# Swapping residues in a nanobody against a DUF835 protein

The starting design is a 124-residue nanobody, modelled against a helical surface of a DUF835 domain-containing protein from Asanoa.

Target sequence: MMSLLVHAYVRGPAGEMLFLDGPAGSDLAGPTTARTGIYGAPCVVALGARMLPMLATQDVYAETAAELDALDADCVLLLDNLGYVSASVGRDPDFLTQRLTNIADAINRARSAGGSVVIW

Starting nanobody: EVQLVESGGGLVQPGGSLRLSCAASGFPIKDHAMSWVRQAPGKGLEWIGRIYSFGYKNYNPSLKSLVTISRDNSKNTLYLQMNSLRAEDTATYYCAKYGYNGGYYTGGGYMAYWGQGTTVTVSS

The predicted pose of the binder on its target:
């Protein structure tokens, strides 16, 4: 079973994605089933998340400041409603915290480098 | 109802330090992400950083070396410690609570609940 990964990156001269370094395990965003079972779950959509639910049907790229801000807002939204999300999707709150924090941290690394974030 | 009141601003010399406070009422700050934001005269809003309900922090990378966010949950109060202040740090400083379906853009997300701000002037 493949895992969802989150990477912060910049584009090199040939347009290639050059991933920015992060701590060990900081690239984990959950199992592949998290696309529909967590990020695309009805409770997450109902809370008003905008970008994370797109993972149910596609990889997510946040390449503009507005997209980074929207993805960041989703992370804060879910973390501020962690008990509700945890109960609704049947996942341990510490697991959800680690994965959402990984996404939020990748966004911060991207902002510091003028870069982007992908979840895939 | 949500109310945020900043204090601790004033005149400080370059190189100095200052701690700002944000007294929150109407909700427990322990359960919510909170941000500090500033606005220099004639400039847009600049996000400083946030503290999550579980205590983790993110900072605007350009300000990370100058600031530390903390809180005292028993006093329902958020703090911003600022060190090595420079003239360009002259601004009105706000604490803010996130809005999930809108608010004002800050570079670090959208904030829907704001205090009136406290003014910091860094001058000789």
């Amino acid at each position: 079973m493949m895992s969802l990964l989150v990477h912060a990156y910049v584009r090199g001269p040939a347009g290639e994605m050059l991933f920015l370094d992060g701590p060990a395990g900081s690239d984990l965003a959950g199992p592949t089933t998290a696309r529909t079972g967590i990020y695309g779950a009805p409770c997450v959509v109902a809370l008003g998340a905008r970008m994370l639910p797109m993972l149910a049907t596609q990889d997510v790229y946040a390449e503009t400041a507005a997209e980074l801000d929207a993805l960041d807002a989703d992370c804060v939204l879910l973390l501020d409603n962690l008990g509700y999300v945890s109960a609704s999707v049947g996942r341990d709150p510490d697991f959800l915290t680690q994965r959402l924090t990984n996404i939020a941290d990748a966004i911060n690394r991207a902002r510091s480098a003028g870069g982007s974030v992908v979840i895939w | 109802e949500v109310q945020l009141v900043e204090s601790g601003g004033g005149l400080v010399q370059p190189g100095g330090s200052l701690r700002l406070s944000c007294a929150a009422s109407g909700f427990p700050i322990k359960d919510h992400a909170m941000s500090w934001v500033r606005q220099a005269p004639g400039k847009g809003l600049e996000w400083i950083g946030r503290i999550y309900s579980f205590g983790y922090k993110n900072y605007n990378p350009s300000l990370k070396s100058l600031v530390t966010i903390s809180r005292d949950n028993s006093k329902n109060t958020l703090y911003l410690q600022m060190n090595s202040l420079r003239a360009e740090d002259t601004a009105t400083y706000y604490c803010a609570k996130y809005g999930y379906n809108g608010g004002y853009y800050t570079g670090g997300g959208y904030m829907a609940y704001w205090g009136q701000g406290t003014t910091v002037t860094v001058s000789s």

Numbering is sequential along each chain and follows no antibody scheme. In the binder's CDR2, Arg50 forms a salt bridge with target Asp72, Tyr52 and Phe54 cover a patch around target Val76 and Leu79, and Tyr56 and Asn58 hydrogen-bond to target Asp105. The CDR1 backbone bonds to target Asp80, while CDR3 tyrosines rest against target Asp69, Val76, Leu77 and Asp80.

All structures here are computed, and the effects on binding are estimates that no experiment has tested. Each round makes one or more swaps in the working design, the best binder so far.

## Round 1

What does N101I do in CDR3?

It is expected to hurt badly, so the starting design stays. Binder Asn101 has no consistent contact with the target, yet with isoleucine there the nanobody cannot be placed reliably. A branched, nonpolar side chain might disturb the loop, but the contacts offer no explanation.

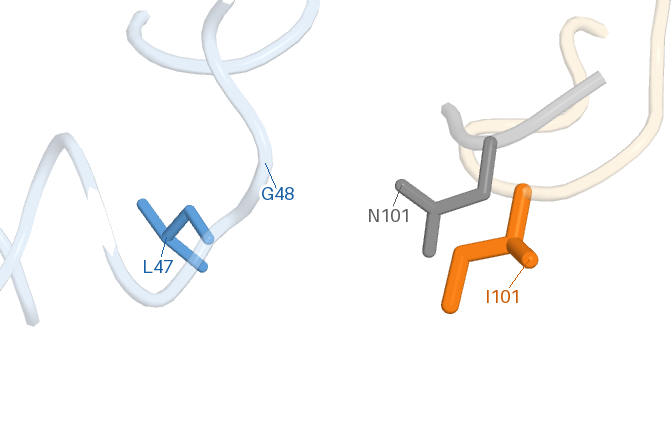
N101I near target Leu47 and Gly48, with the old side chain gray, the new one orange and target residues blue. In every panel, a dashed line is a polar contact in that particular model; a bond that most other predictions lack is treated as absent in the text.

## Round 2

How does Y100F, which removes a hydroxyl from CDR3, fare?

Predicted affinity is about the same, and the swap is not kept. Binder Tyr100 lies against target Leu77 and Asp80 and hydrogen-bonds to the latter, whereas phenylalanine only grazes target Leu47. The tyrosine's contacts therefore seem to contribute little.

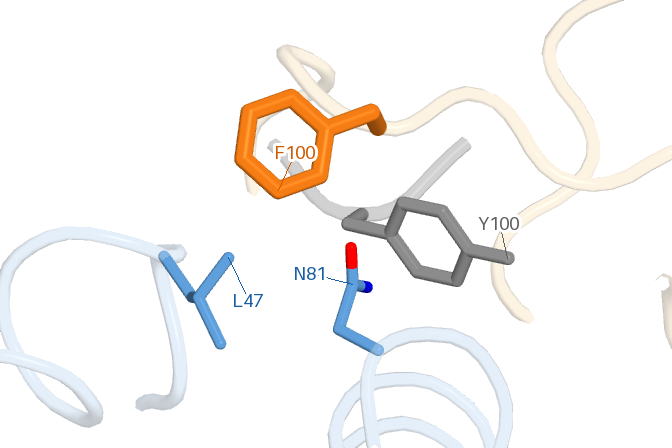
Y100F near target Leu47 and Asn81, with the old binder laid onto the new pose.

## Round 3

What follows from F54L in CDR2 together with G108P in CDR3?

The variant is expected to be a much weaker binder and is dropped. Binder Phe54 had covered target Leu79 and Thr97, while Gly108 brushed target Asp72 and Arg111. Afterward, no dependable binding arrangement emerges. Proline may restrict the loop or leucine may fit poorly, but their effects cannot be separated.

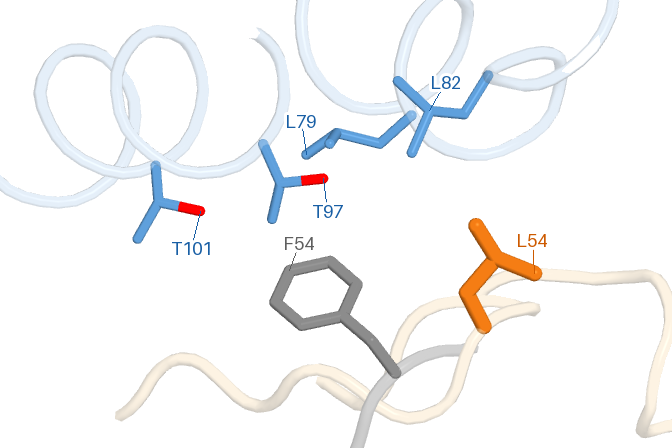
F54L among target Leu79, Leu82, Thr97 and Thr101.

## Round 4

What happens when CDR3 takes G107Y and A112G?

The pair is expected to help, and both swaps enter the working design. Binder Gly107 only skimmed target Asp69 and Arg111, while tyrosine settles against Asp69. Binder position 112 has no lasting contact before or after, and Tyr100 loses its packing against target Leu77. The added aromatic surface is a plausible source of the gain, though the new glycine could also let the loop adjust.

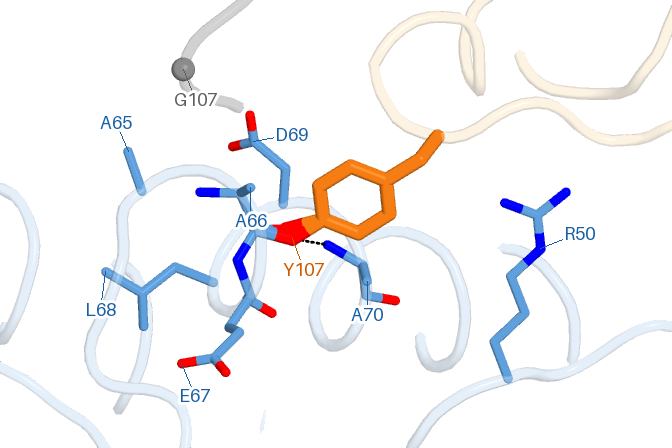
G107Y near target Glu67, Leu68, Asp69 and Ala70, with the old binder laid onto the new pose.

## Round 5

How does the design respond to R50H and F54T, both in CDR2?

Predicted affinity is far lower, and neither swap is kept. Binder Arg50 had paired with target Asp72 and leaned on Val76, while binder Phe54 met target Leu79 and Thr97. The variant's placement is uncertain. Histidine, shorter and mostly neutral, is unlikely to replace the salt bridge, and threonine offers less nonpolar surface, so either could be responsible.

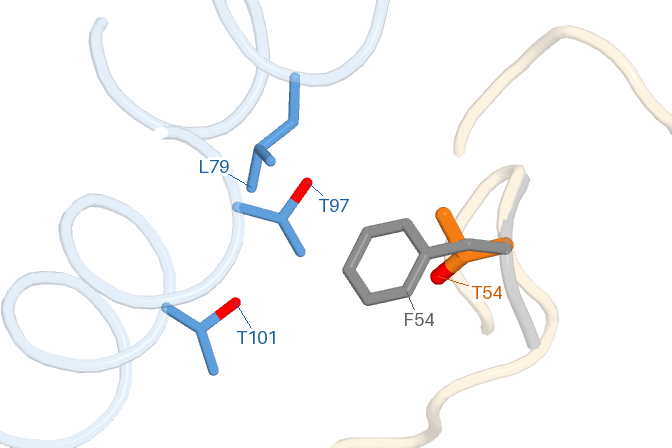
F54T near target Leu79, Thr97 and Thr101, with the variant laid onto the earlier design's pose.

## Round 6

What comes of Y52V in CDR2 and Y98V in CDR3?

Together they are expected to hurt severely, so both tyrosines stay. Binder Tyr52 had rested on target Leu79, and binder Tyr98 on target Val76. With the valines, no convincing complex is predicted. These target residues lie about one helical turn apart, forming a hydrophobic patch that short side chains probably cover less well.

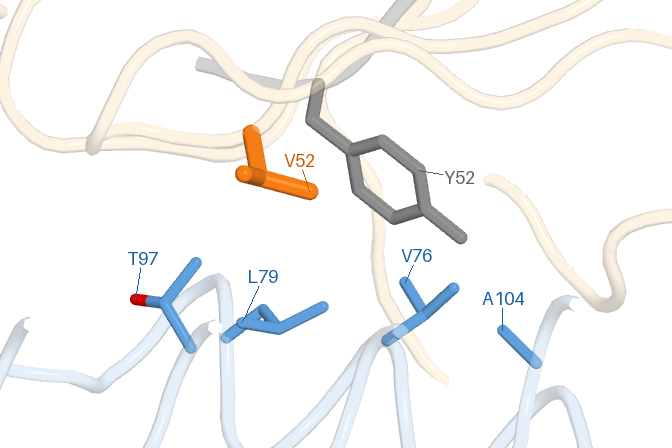
Y52V beside target Val76, Leu79, Thr97 and Ala104.

## Round 7

What about H32K, F54V and T106G, one swap in each CDR?

This variant is expected to be a stronger binder and becomes the working design. Binder Val54 sits against target Leu82, where phenylalanine had met Leu79 and Thr97. Binder Lys32, like the histidine before it, lightly touches target Asp80, and binder Gly106 now just reaches target Asp69.

Elsewhere, binder Trp47 gains packing against target Asn108, binder Tyr52 against target Val76, and binder Ser53 bonds to the backbone of target Leu79. A smaller residue may let CDR2 settle, and lysine's charge suits the nearby acid, but no swap can take sole credit.

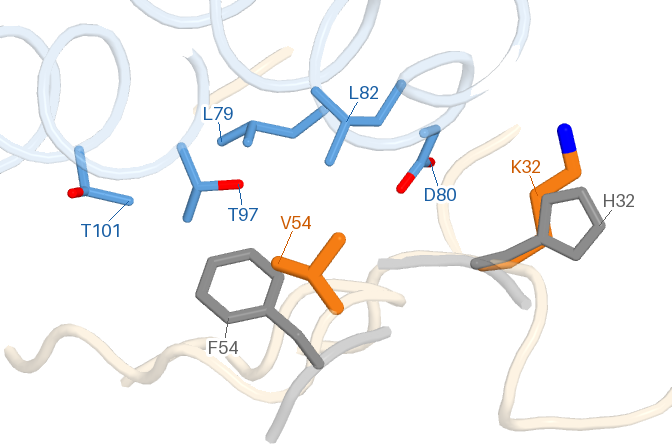
F54V and H32K with target Leu79, Asp80, Leu82 and Thr97.

## Round 8

What is the effect of N58L alone in CDR2?

Predicted affinity is higher, and the swap is carried forward. By now binder Asn58 makes only glancing contact with target Ala104, Asp105 and Asn108, while leucine fits closely against them. Its similarly sized but nonpolar side chain probably suits the alanine and the carbon portions of the neighbors.

Binder Tyr100 and Tyr110 also regain packing against target Leu77 and Ala73, respectively. Binder Trp47 loses its packing against target Asn108, and binder Ser53 a hydrogen bond to target Asp80.

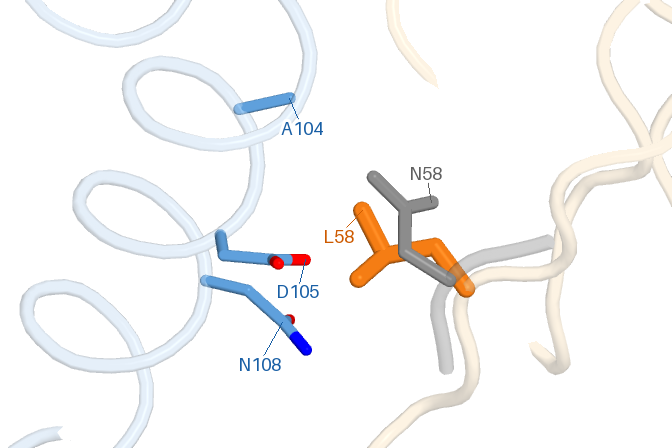
N58L against target Ala104, Asp105 and Asn108.

## Round 9

How does V54N, which places an amide in CDR2, turn out?

It is expected to hurt greatly, and valine stays. Binder Val54 lightly touches target Leu82 and Thr97. Asparagine makes a hydrogen bond to that threonine, while binder Tyr110 loses its packing against target Ala73. A likely reading is that the new bond does not repay the cost of stripping water from an amide beside the target's leucines.

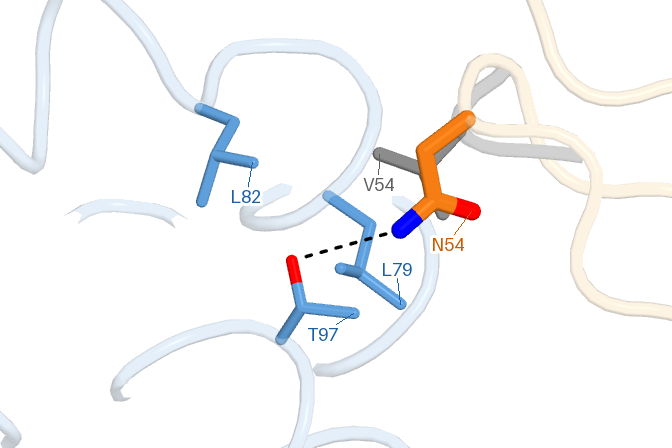
V54N beside target Leu79, Leu82 and Thr97.

## Round 10

What results from Y56F in CDR2 with G106S and Y107G in CDR3?

Predicted affinity is lower, and the working design is unchanged. Binder Phe56 still lies against target Thr101 but lacks tyrosine's packing and hydrogen bond with Asp105. Binder Tyr107, now resting on target Arg111, gives way to a glycine that hardly reaches it. Binder Ser106 skims target Asp69 much as glycine did.

Binder Val54 gains packing against target Leu79, apparently too little to compensate. The missing hydroxyl and the missing ring are both plausible causes.

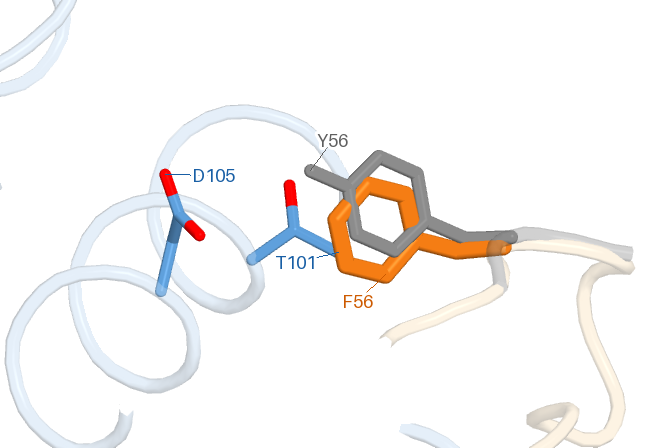
Y56F next to target Thr101 and Asp105.

## Round 11

Where do Y52V and Y56K in CDR2, plus Y105V in CDR3, lead?

The result is expected to be a far weaker binder and is set aside. Binder Val52 retains target Leu79 but loses Val76. Binder Lys56 lies against target Thr97, giving up tyrosine's contacts with Thr101 and Asp105, and binder Val105 loses a faint contact with target Asp69.

New hydrogen bonds from binder Ser53 to target Asp80, and packing of binder Val54 against target Leu82, do not rescue it. Despite its opposite charge, the lysine forms no salt bridge with target Asp105.

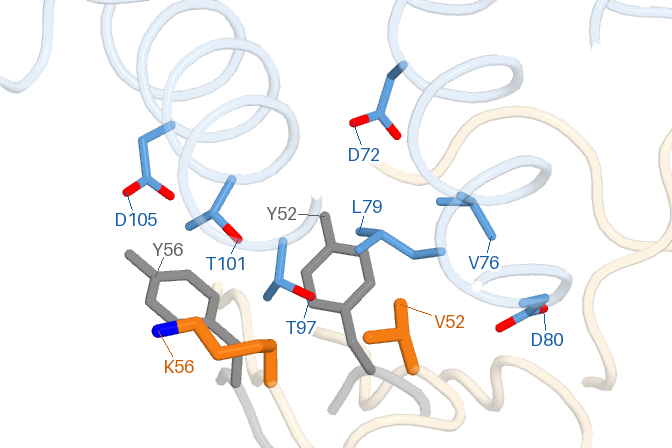
Y52V and Y56K with target Val76, Leu79, Thr97, Thr101 and Asp105.

## Round 12

What does adding a methyl group to CDR3 through G109A do?

Predicted affinity is essentially unchanged, and glycine stays. Binder Gly109 grazes target Asp72, while alanine has no persistent contact. That light touch appears to matter little.

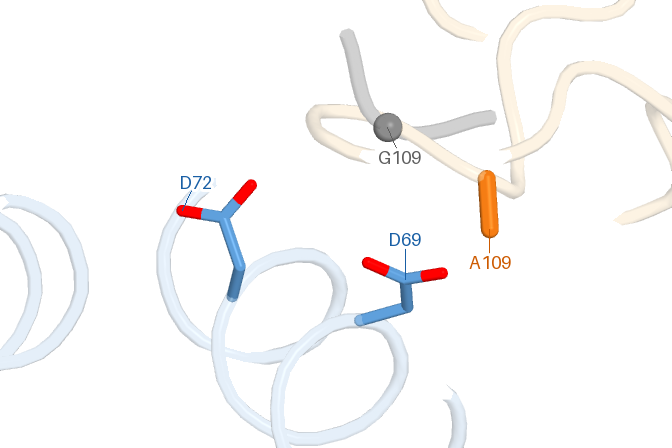
G109A near target Asp69 and Asp72.

## Round 13

How does Y56F fare when paired with Y107P?

The combination is expected to hurt and is not adopted. Binder Phe56 again keeps target Thr101 while losing the packing and hydrogen bond with Asp105. Binder Pro107 only brushes target Asp69 and Arg111, where tyrosine had pressed against the arginine. This echoes round 10, but both rounds alter both positions, so neither isolates the hydroxyl's value.

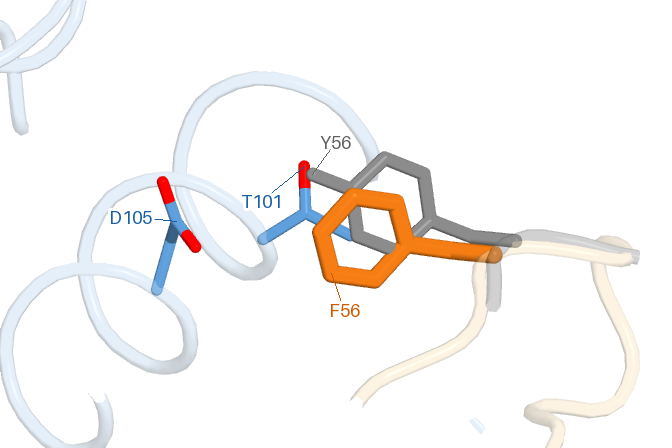
Y56F facing target Thr101 and Asp105.

## Round 14

What happens with L58D in CDR2 and Y100G in CDR3?

The variant is expected to be a weaker binder, and neither swap is retained. Binder Asp58 trades leucine's packing for a hydrogen bond to target Asn108 and puts a negative charge beside target Asp105. Binder Gly100 loses tyrosine's contacts with target Leu77 and Asp80.

Binder Arg50 and Tyr110 also stop packing against target Val76 and Ala73, and the backbone bond from binder Tyr59 to target Asn108 disappears. Charge repulsion is a reasonable suspect, although removing the ring may contribute.

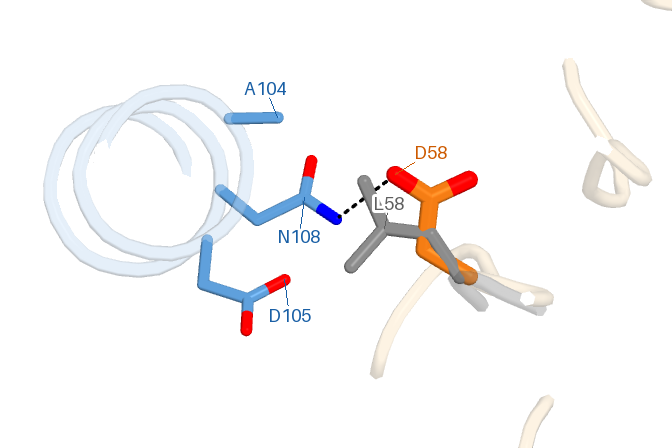
L58D beside target Ala104, Asp105 and Asn108.

## Round 15

What do K30S in CDR1 and S53A in CDR2 bring?

Predicted affinity is higher, and both join the working design. Binder position 30 has no stable target contact in either form. Binder Ala53 gives up serine's hydrogen bond to the backbone of target Leu79 and only lightly touches Leu79 and Asp80. Binder Arg50 now lies near the like-charged target Arg111, and binder Tyr110 loses its packing against target Ala73. These contacts do not account for the gain.

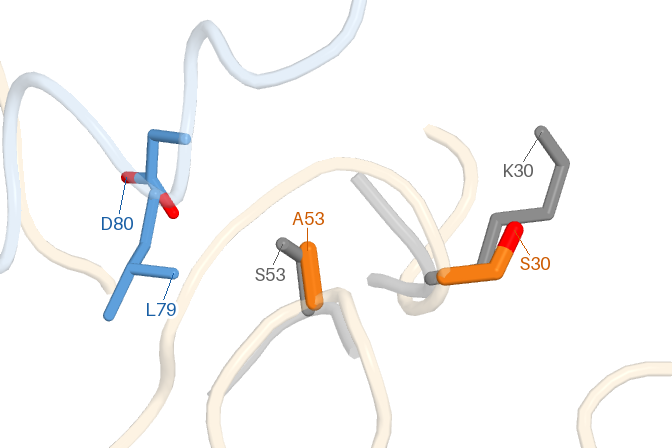
S53A and K30S, shown with target Leu79 and Asp80.

## Round 16

What difference does P28T make in CDR1?

It is expected to be roughly neutral, and proline stays. Neither residue at binder position 28 consistently meets the target, which fits a position outside the interface.

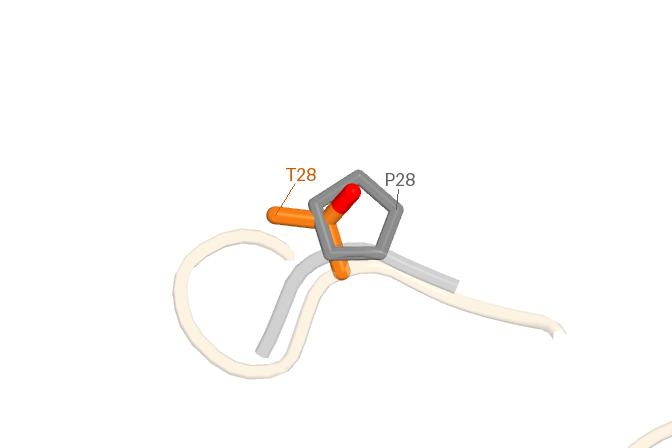
P28T, with no target residue close enough to be drawn.

## Round 17

How do L58F in CDR2 and Y107H in CDR3 work out?

Predicted affinity is much lower, and both are dropped. Binder Phe58 keeps its packing against target Ala104 and Asp105 but loses Asn108, as does binder Pro61. Binder His107 stays against target Arg111 and adds a hydrogen bond to it. Phenylalanine may be too bulky for the space leucine fills, though histidine could share the blame.

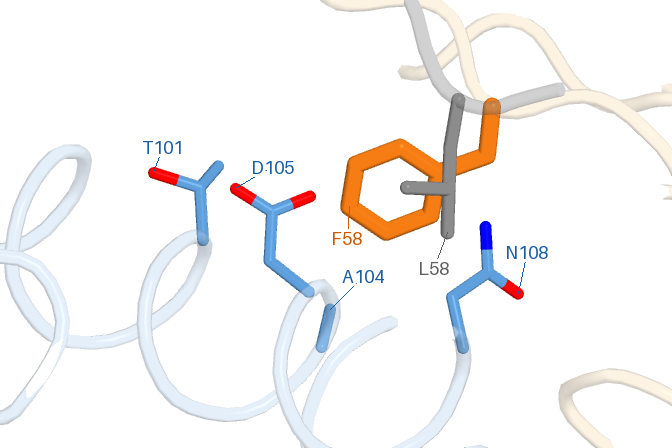
L58F among target Thr101, Ala104, Asp105 and Asn108.

## What the predictions favor

The best design is the one from round 15, carrying K30S, H32K, S53A, F54V, N58L, T106G, G107Y and A112G. It is expected to be a far stronger binder than the start, and its interface is predicted with confidence.

Final nanobody: EVQLVESGGGLVQPGGSLRLSCAASGFPISDKAMSWVRQAPGKGLEWIGRIYAVGYKLYNPSLKSLVTISRDNSKNTLYLQMNSLRAEDTATYYCAKYGYNGGYYGYGGYMGYWGQGTTVTVSS

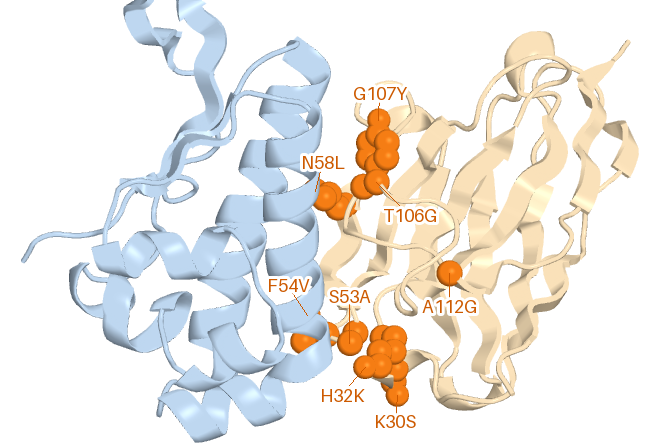
The whole final complex, with the target pale blue, the binder pale orange and side chains that differ from the start as orange spheres.

The predictions favor covering the target's hydrophobic Val76 and Leu79 patch with aromatic rings, here binder Tyr52 and Tyr98, and giving the surrounding acids partners. Target Asp72 takes a salt bridge from binder Arg50 and a backbone bond from Gly108. Target Asp80 meets binder Lys32 and the Ala33 backbone, and target Asp69 meets binder Tyr105.

Along the target's stretch from Thr101 to Ser112, they favor tyrosine at binder position 56 for packing and hydrogen bonding, leucine at 58, and tyrosine at 107, supported by the binder's Tyr59 backbone and Pro61. Single swaps give the clearest evidence: leucine is preferred to asparagine at binder position 58, and valine to asparagine at 54. Most other preferences rest on combined swaps and are less certain.

The predictions argue against isoleucine at binder position 101 and, more tentatively, against shrinking the tyrosines at 52, 56, 98 and 107, replacing Arg50, placing proline at 108, or putting an acid or a bulky ring at 58. On this surface they tend to favor a snug nonpolar fit over an extra hydrogen bond.